# Shaping a nanobody for an SCP2 domain protein

The target is an SCP2 domain-containing protein from Actinomycetota, possibly a single domain of the full protein. The site is a largely helical, hydrophobic patch, bordered by a loop, a strand and several charged side chains.

Target sequence: MRFLSADFLSSWAHVDRPKIEDAAGIICIKIDGGPDGKLVVSIVMIDGRVVSAELGSVRGRNLELKMTYELAASLYRGEVDPAVEYMKGEIKVDGEMALWLKLLPVWRERFVSQHFMLVPGELIF

Starting nanobody: QVQLVESGGGLVQAGGSLRLSCAASGITLSDSIFGWYRQAPGKERELVAGILVLIGITYYADSVKGRFTISRDNAKNTVYLQMNSLKPEDTAVYYCAATRLTYPNKKYWGQGTQVTVSS

In silico complex, binder last:
């Protein structure tokens, strides 16, 4: 399946994740420069677990991220440190900073420990 | 208006030390990400150390881990780069950069300070 396709997002949402206390909200991720041009992914999260992940914008988002498709792919594959990419300005963040600052250290720890949340099967990037 | 002023560069023998300073005005350390970048002749600018002050996250490039330390003094609104065990490969112009935490994530640059490490 293709990275960030509807099928990918459905599988990715069901990946088992550790609880992150009070990490809840709607996260909108705007991704550009991919095979289909600009994408928007909307994630509903409760206690750090993804309840749903779908293509398209939703109203009422708590947090918005912007990045390139190439960066999103590199982050997914664990090739780059998310904290570094944020520090460099490659992950652009708007909205509830309290949520972002709760998620970022956990994401970095997954990168450092090489415990990635990969979907089963072959992906096309 | 945001202003970043680097100081502390110079010529030093291999194995020596330098401390770079970045004095900031118009931006508060706790509201920002600070980074030290370097650019050697013929190379692209690279991030060598970074600090997200609010939650205490630091970063070091592999080439400088264990030798360089980023730190800050909130009272002076100043960020430092302590560079120990300097190598000729560390020769570059060093830039301080500050980035706001949220969009627009505008990045501000200092004018740079030359570091030259002789063998």
């Amino acid at each position: 399946m293709r990275f960030l396709s509807a099928d990918f997002l459905s599988s990715w949402a069901h990946v088992d994740r550790p609880k992150i206390e009070d990490a809840a909200g709607i996260i909108c991720i705007k991704i550009d420069g991919g095979p289909d041009g600009k994408l928007v992914v909307s994630i509903v999260m409760i206690d750090g677990r993804v309840v749903s992940a779908e293509l398209g914008s939703v109203r009422g988002r708590n947090l918005e991220l912007k990045m390139t498709y190439e960066l999103a792919a590199s982050l997914y594959r664990g090739e780059v440190d998310p904290a570094v990419e944020y520090m460099k300005g490659e992950i652009k963040v708007d909205g509830e900073m309290a949520l972002w600052l709760k998620l970022l250290p956990v994401w970095r720890e997954r990168f450092v420990s090489q415990h990635f949340m990969l979907v089963p099967g072959e992906l096309i990037f | 208006q945001v202003q970043l002023v680097e100081s502390g560069g110079g010529l030093v023998q291999a194995g020596g030390s330098l401390r770079l300073s970045c004095a900031a005005s118009g931006i508060t350390l706790s509201d920002s990400i600070f980074g030290w970048y370097r650019q050697a002749p013929g190379k692209e600018r690279e991030l060598v150390a970074g600090i997200l002050v609010l939650i205490g996250i630091t970063y070091y490039a592999d080439s400088v881990k264990g030798r360089f330390t980023i730190s800050r003094d909130n009272a002076k609104n100043t960020v430092y780069l302590q560079m120990n065990s300097l190598k000729p490969e560390d020769t570059a112009v060093y830039y301080c950069a500050a980035t706001r935490l949220t969009y627009p994530n505008k990045k501000y640059w200092g004018q740079g300070t030359q570091v030259t490490v002789s063998s």

Residues are numbered sequentially along each chain, without an antibody scheme. The structures and the direction of every binding effect come from computation, and no experiment has checked them.

Initially, the nanobody's three binding loops all reach the target: CDR1 meets Tyr86 and Met87, CDR2 spans Val84 to Arg108, and CDR3 touches residues from Tyr86 to Met97. Each variant is built on the best design so far, called the baseline, and compared with it.

## 1. I57V/N105D

What happens when I57V shortens a CDR2 side chain and N105D adds a charge to CDR3?

Predicted affinity falls, and the starting design remains the baseline. Binder Ile57 rests against target Met87, Pro105 and Arg108, while binder Asn105 only grazes the strand. Valine may fill that space less well, but the variant cannot be placed reliably on the target.

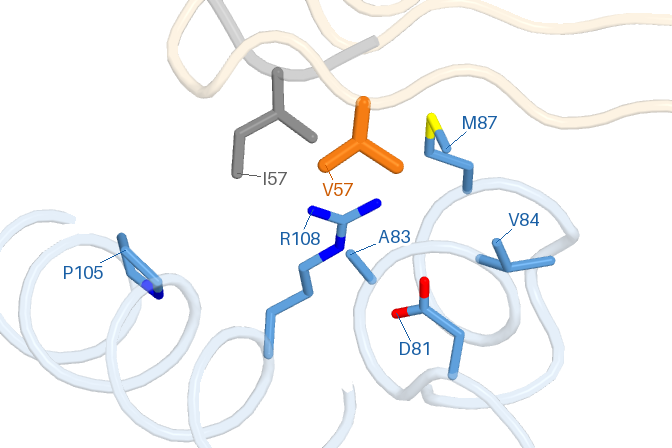
I57V is shown with the old side chain in gray, the new one in orange, and target residues including Met87, Pro105 and Arg108 in blue. The close-ups each come from a single predicted structure, whose polar contacts are dashed; the discussion ignores those that don't recur across predictions.

## 2. G50K/Y59F

How does CDR2 respond to G50K/Y59F, which adds a lysine and removes a hydroxyl?

The variant comes out far behind in the prediction and is dropped. Binder Gly50 sits at the edge of target Met87, and binder Tyr59 lies against target Val84. A lysine near this greasy patch may be costly, though no dependable binding arrangement emerges to show which change matters.

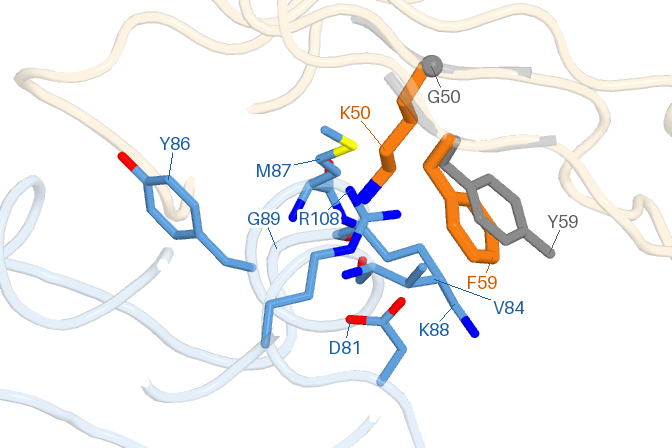
G50K/Y59F is overlaid on the earlier design's pose, near target Val84, Met87 and Lys88.

## 3. G50I/T58F

What follows from placing two larger hydrophobic side chains in CDR2 with G50I/T58F?

Predicted affinity rises sharply, making this the new baseline. Binder Ile50 presses on target Met87, which glycine hardly reached, and binder Leu52 joins it there. Phe58 keeps the backbone hydrogen bond that threonine made to target Arg108. Fuller burial of the methionine may help, but neither change can be credited separately.

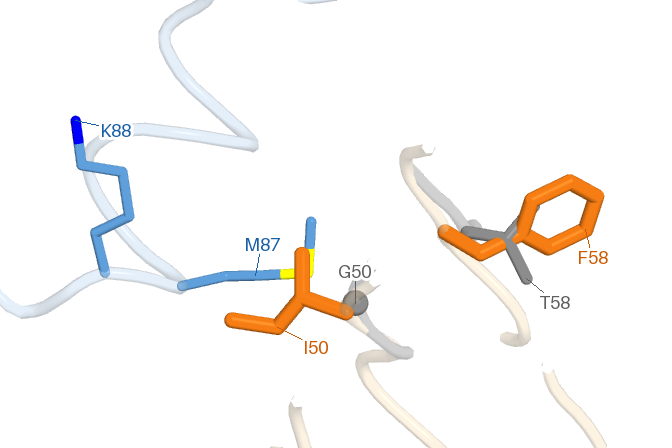
G50I/T58F appears with target Met87 and Lys88.

## 4. L52I/T99S

Do the conservative changes L52I in CDR2 and T99S in CDR3 make a difference?

The predicted effect is strongly negative, so the baseline stands. Binder Leu52 touches target Met87, whereas binder Thr99 has no lasting target contact. Isoleucine branches closer to the backbone than leucine and might crowd the binder's own Ile50. That is conjecture, since the variant's placement is uncertain.

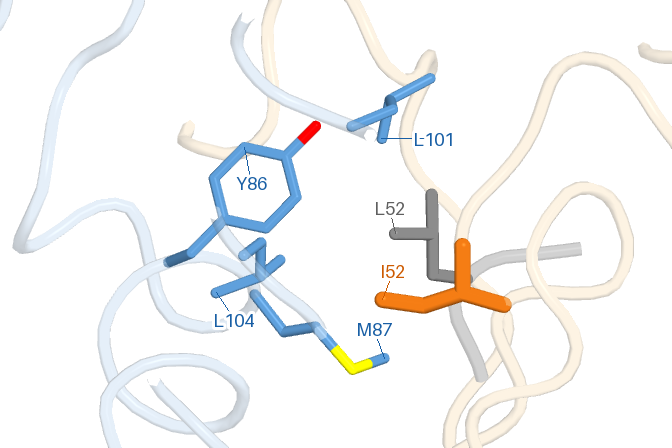
L52I is drawn beside target Tyr86, Met87, Leu101 and Leu104.

## 5. I33L/Y103V

Where does the design stand with I33L in CDR1 and Y103V in CDR3?

It comes out far behind in the prediction, and neither change is kept. Binder Ile33 nestles against target Tyr86 and Met87. Binder Tyr103 leans on target Lys92 and forms a backbone-to-backbone hydrogen bond with target Val93. Reshaping one side chain and shrinking the other could loosen both areas, but the modelled complex is too uncertain to tell.

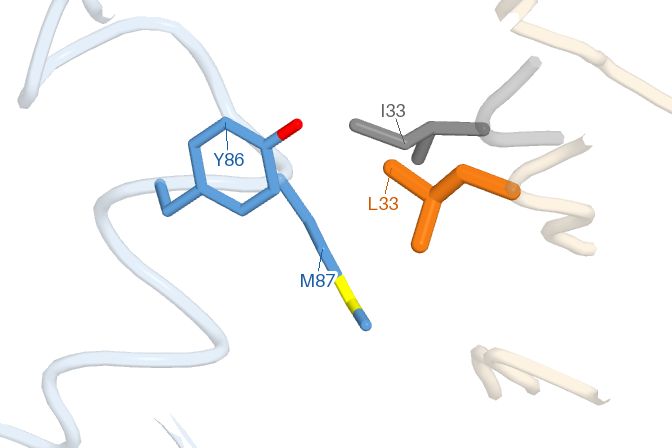
I33L is shown next to target Tyr86 and Met87.

## 6. I50G/T99S

What if I50G restores the CDR2 glycine while T99S trims CDR3?

Predicted affinity rises, and the baseline becomes the starting sequence plus T58F/T99S. Binder Gly50 gives up most contact with target Met87, and Ser99, like threonine, makes no persistent contact. Binder Leu52 shifts from target Met87 to Tyr86, while binder Pro104 settles against target Tyr86 and Gly89.

The benefit may lie in this reseating. Ile50 is evidently dispensable here, which hints that Phe58 contributed to the earlier gain, although its contacts do not explain how.

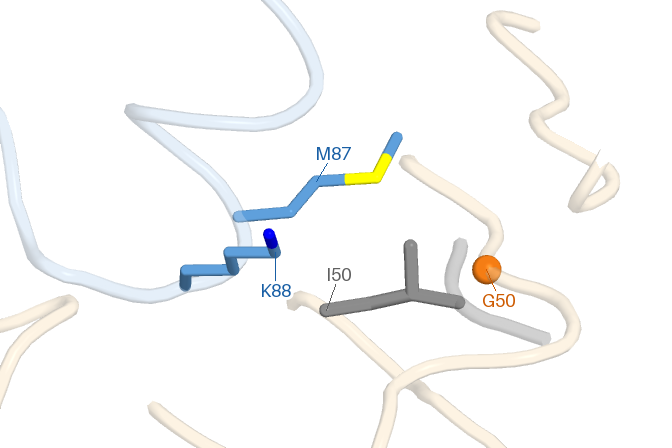
I50G appears alongside target Met87 and Lys88.

## 7. G50Y/P104E

How does G50Y/P104E fare, with a ring added to CDR2 and an acid to CDR3?

Predicted affinity falls steeply, leaving the baseline unchanged. Binder Tyr50 touches target Met87 and Lys88 and hydrogen-bonds to the Met87 backbone. However, Glu104 loses proline's hold on target Tyr86 and Gly89, and binder Leu47, Ile57 and Thr102 also lose contacts. New interactions, including some along the target strand, apparently cannot make up for the disturbed packing.

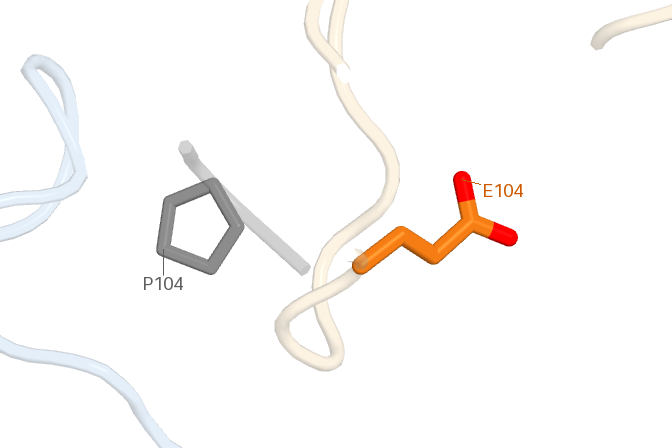
P104E is shown with the old binder overlaid on the new pose and no target residue near enough to draw.

## 8. L101F/P104L

What comes of enlarging two hydrophobic CDR3 residues with L101F/P104L?

The predicted effect is strongly negative, and both changes are discarded. Binder Phe101 lacks leucine's backbone hydrogen bond to target Tyr86, and binder Leu104 lets go of target Tyr86 and Gly89. Neighboring contacts with target Lys88, Gly89 and Met97 disappear too. The bulky ring, the loss of proline's rigidity, or both may displace the loop.

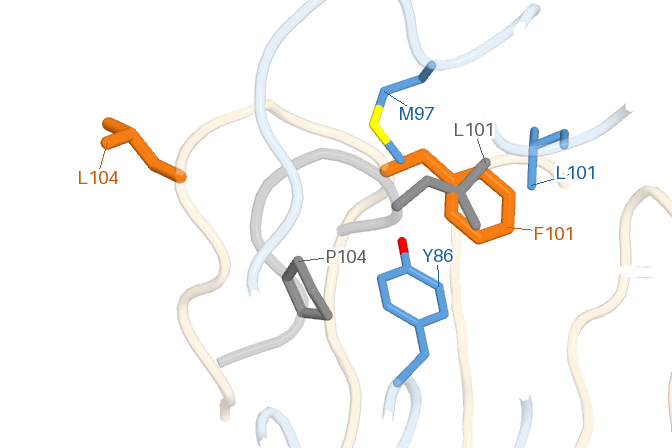
L101F/P104L is drawn with target Tyr86, Met97 and Leu101, with the old binder overlaid on the new pose.

## 9. I55L/P104T

Which way do I55L in CDR2 and P104T in CDR3 move the design?

It comes out behind in the prediction, so the baseline holds. Binder Leu55 preserves contact with target Leu101 and Pro105. Binder Thr104 still touches target Tyr86 and hydrogen-bonds to its backbone, but leaves Gly89. Meanwhile, binder Ile57 slips off target Met87 and Pro105. The lost packing may outweigh the added bond.

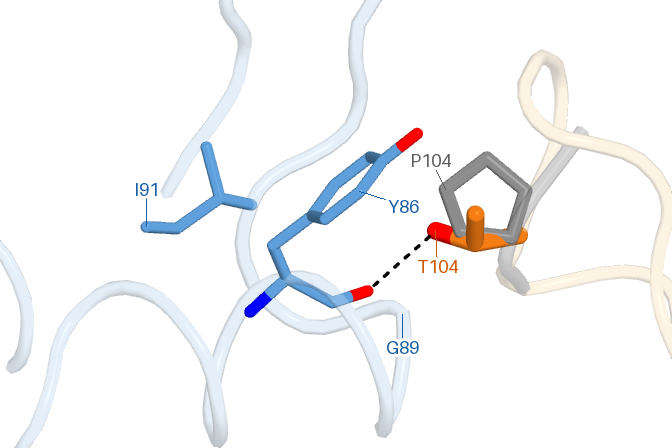
P104T is shown near target Tyr86, Gly89 and Ile91.

## 10. I57Y/N105D

What does I57Y in CDR2 do when paired with N105D in CDR3?

The variant comes out about level in the prediction and is not adopted. Binder Tyr57 keeps target Met87 and Arg108, trades Pro105 for Ala83, and hydrogen-bonds to Asp81. Binder Asp105 touches target Gly89 and Lys92 just as asparagine does. Binder Leu54 gains target Leu101, but Phe58 loses its bond to target Arg108, so gains and losses plausibly cancel.

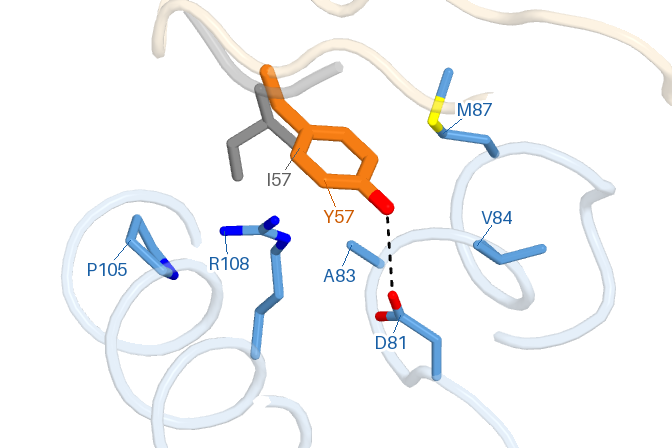
I57Y appears among target Asp81, Ala83, Met87, Pro105 and Arg108.

## 11. I33H/L101K

How do the polar changes I33H in CDR1 and L101K in CDR3 affect binding?

Predicted affinity falls sharply, and the baseline is retained. Binder Ile33 covers target Tyr86 and Met87, and binder Leu101 bonds through its backbone to that tyrosine. The variant has no trustworthy placement, but histidine and lysine would probably pay a price for shedding water against this nonpolar surface.

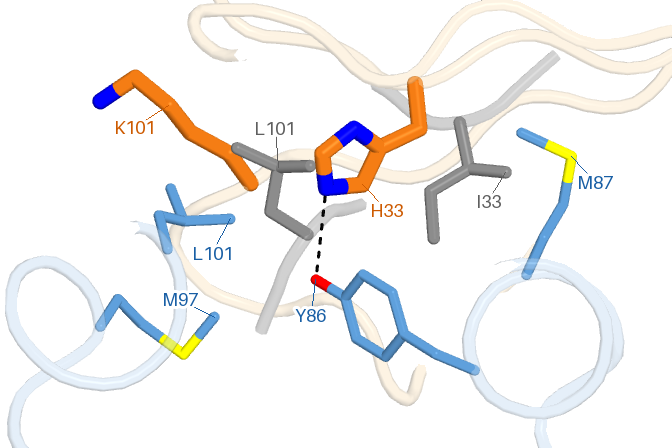
I33H/L101K is drawn with target Tyr86, Met87, Met97 and Leu101.

## 12. N105D/K107T

What results from making CDR3 more acidic with N105D/K107T?

The predicted effect is negative, and the variant is set aside. Binder Lys107 lies along target Lys88 and hydrogen-bonds to the Met87 backbone, while the shorter threonine does neither. Binder Asp105 now only brushes the target. Since N105D was part of a neutral pair earlier, losing lysine's reach is the likelier cause.

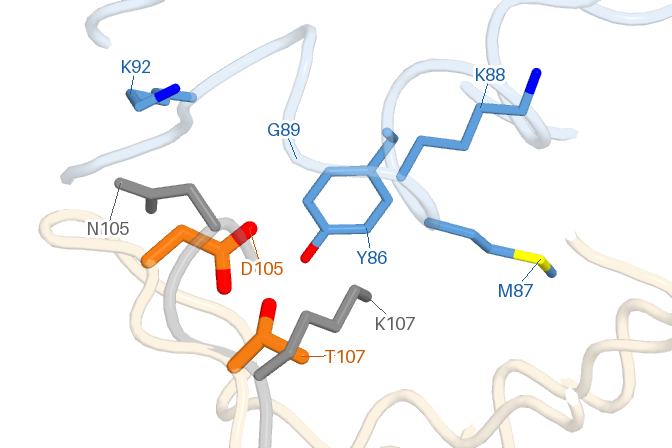
N105D/K107T is shown beside target Tyr86, Met87, Lys88, Gly89 and Lys92.

## 13. F58N/L101D

What if F58N in CDR2 and L101D in CDR3 introduce small polar side chains?

This pair comes out far behind in the prediction and is not kept. Binder Asn58 retains the backbone bond to target Arg108, but Asp101 loses the one to target Tyr86. CDR3 also loses contacts with target Met97 and Gly89. Despite extra packing around target Met87, a carboxylate seems poorly suited to this hydrophobic area, and removing the phenyl ring may add to the cost.

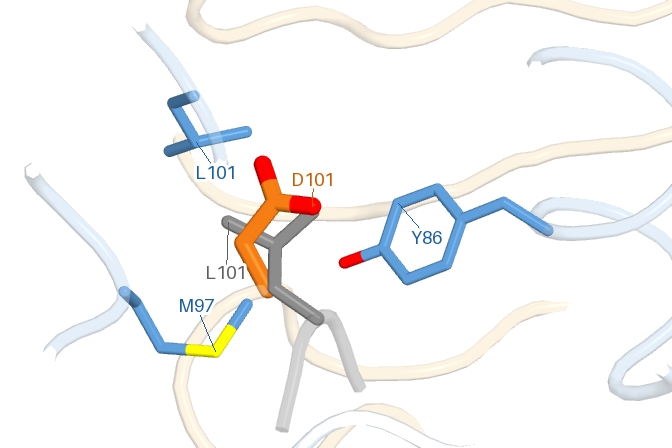
L101D appears with target Tyr86, Met97 and Leu101.

## 14. L52I/L101M

How does the design respond to L52I in CDR2 together with L101M in CDR3?

It comes out ahead in the prediction and becomes the baseline. Binder Ile52 touches both target Tyr86 and Met87, where leucine reached only the tyrosine. Binder Met101 keeps the backbone bond to target Tyr86 and adds contact with target Leu101, perhaps because its unbranched chain is flexible. Binder Tyr59 gains target Met87, while binder Ile55 and Ile57 lose some packing.

Either change could be responsible. L52I fared badly in variant 4, where Ile50 was present, suggesting that its effect depends on its neighbors.

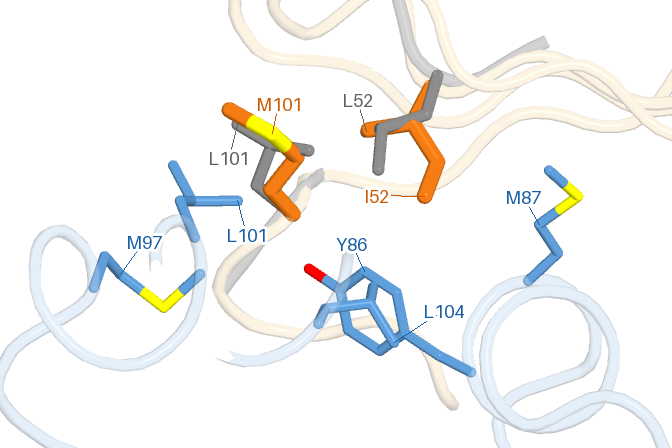
L52I/L101M is drawn among target Tyr86, Met87, Met97, Leu101 and Leu104.

## 15. I57Y/Y59W

What is the effect of adding aromatic bulk to CDR2 with I57Y/Y59W?

Predicted affinity falls a long way, so the baseline stays. Binder Tyr57 keeps target Pro105 and adds Ala83, and Trp59 meets target Val84 and Met87 as tyrosine does. Binder Phe58 loses its bond to target Arg108, but that also happened in the neutral variant 10. Crowding by tryptophan is possible, though the contacts do not explain so large a drop.

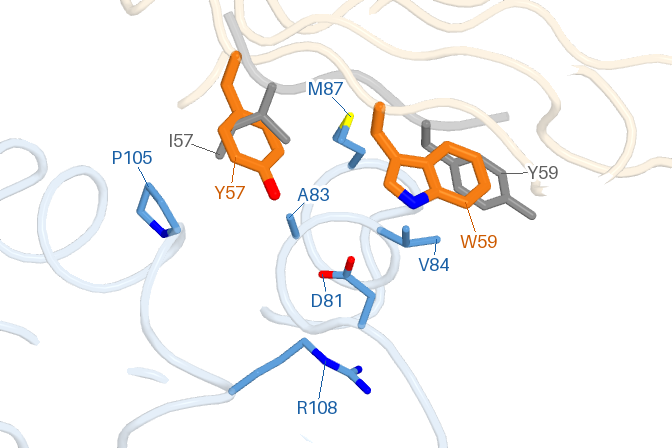
I57Y/Y59W is shown near target Ala83, Val84, Met87, Pro105 and Arg108.

## What this target wants from a binder

The best design is variant 14, which carries L52I/T58F/T99S/L101M and comes out far ahead of the start in the prediction, with a confidently modelled interface.

Final nanobody: QVQLVESGGGLVQAGGSLRLSCAASGITLSDSIFGWYRQAPGKERELVAGIIVLIGIFYYADSVKGRFTISRDNAKNTVYLQMNSLKPEDTAVYYCAASRMTYPNKKYWGQGTQVTVSS

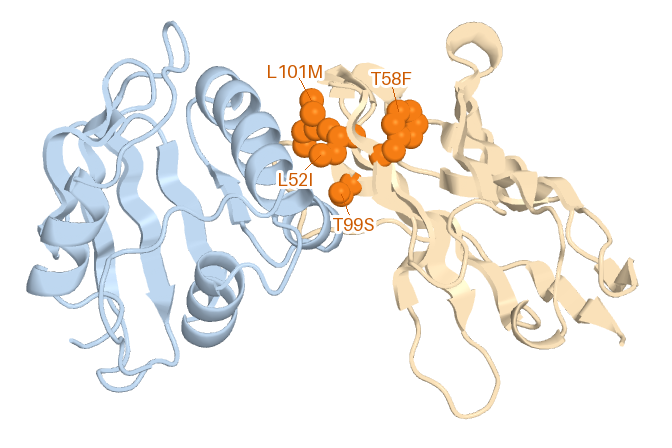
The whole final complex shows the target in pale blue, the binder in pale orange, and side chains that differ from the start as orange spheres.

The predictions favor hydrophobic cover for target Tyr86 and Met87, supplied by the binder's aliphatic Ile33 and Ile52 and aromatic Tyr59. Around them, binder Leu47 in the framework and Ile55 and Ile57 in CDR2 meet target Lys88, Leu101 and Pro105, respectively. Phenylalanine is favored at binder position 58, although its bond to target Arg108 uses the backbone.

In CDR3, they favor a flexible nonpolar residue at 101 that preserves the backbone bond to target Tyr86, with Thr102 against target Met97. Proline at 104 and asparagine at 105 sit against target Gly89, and a long lysine at 107 reaches the target's Met87 backbone.

They disfavor variants with lysine or tyrosine at binder position 50, charge or a ring at 101, or replacements for Ile33, Tyr59, Pro104 or Lys107. All these lessons come from paired changes, so each is tentative. Against this target, a new hydrogen bond is not predicted to pay off when existing packing is lost along with it.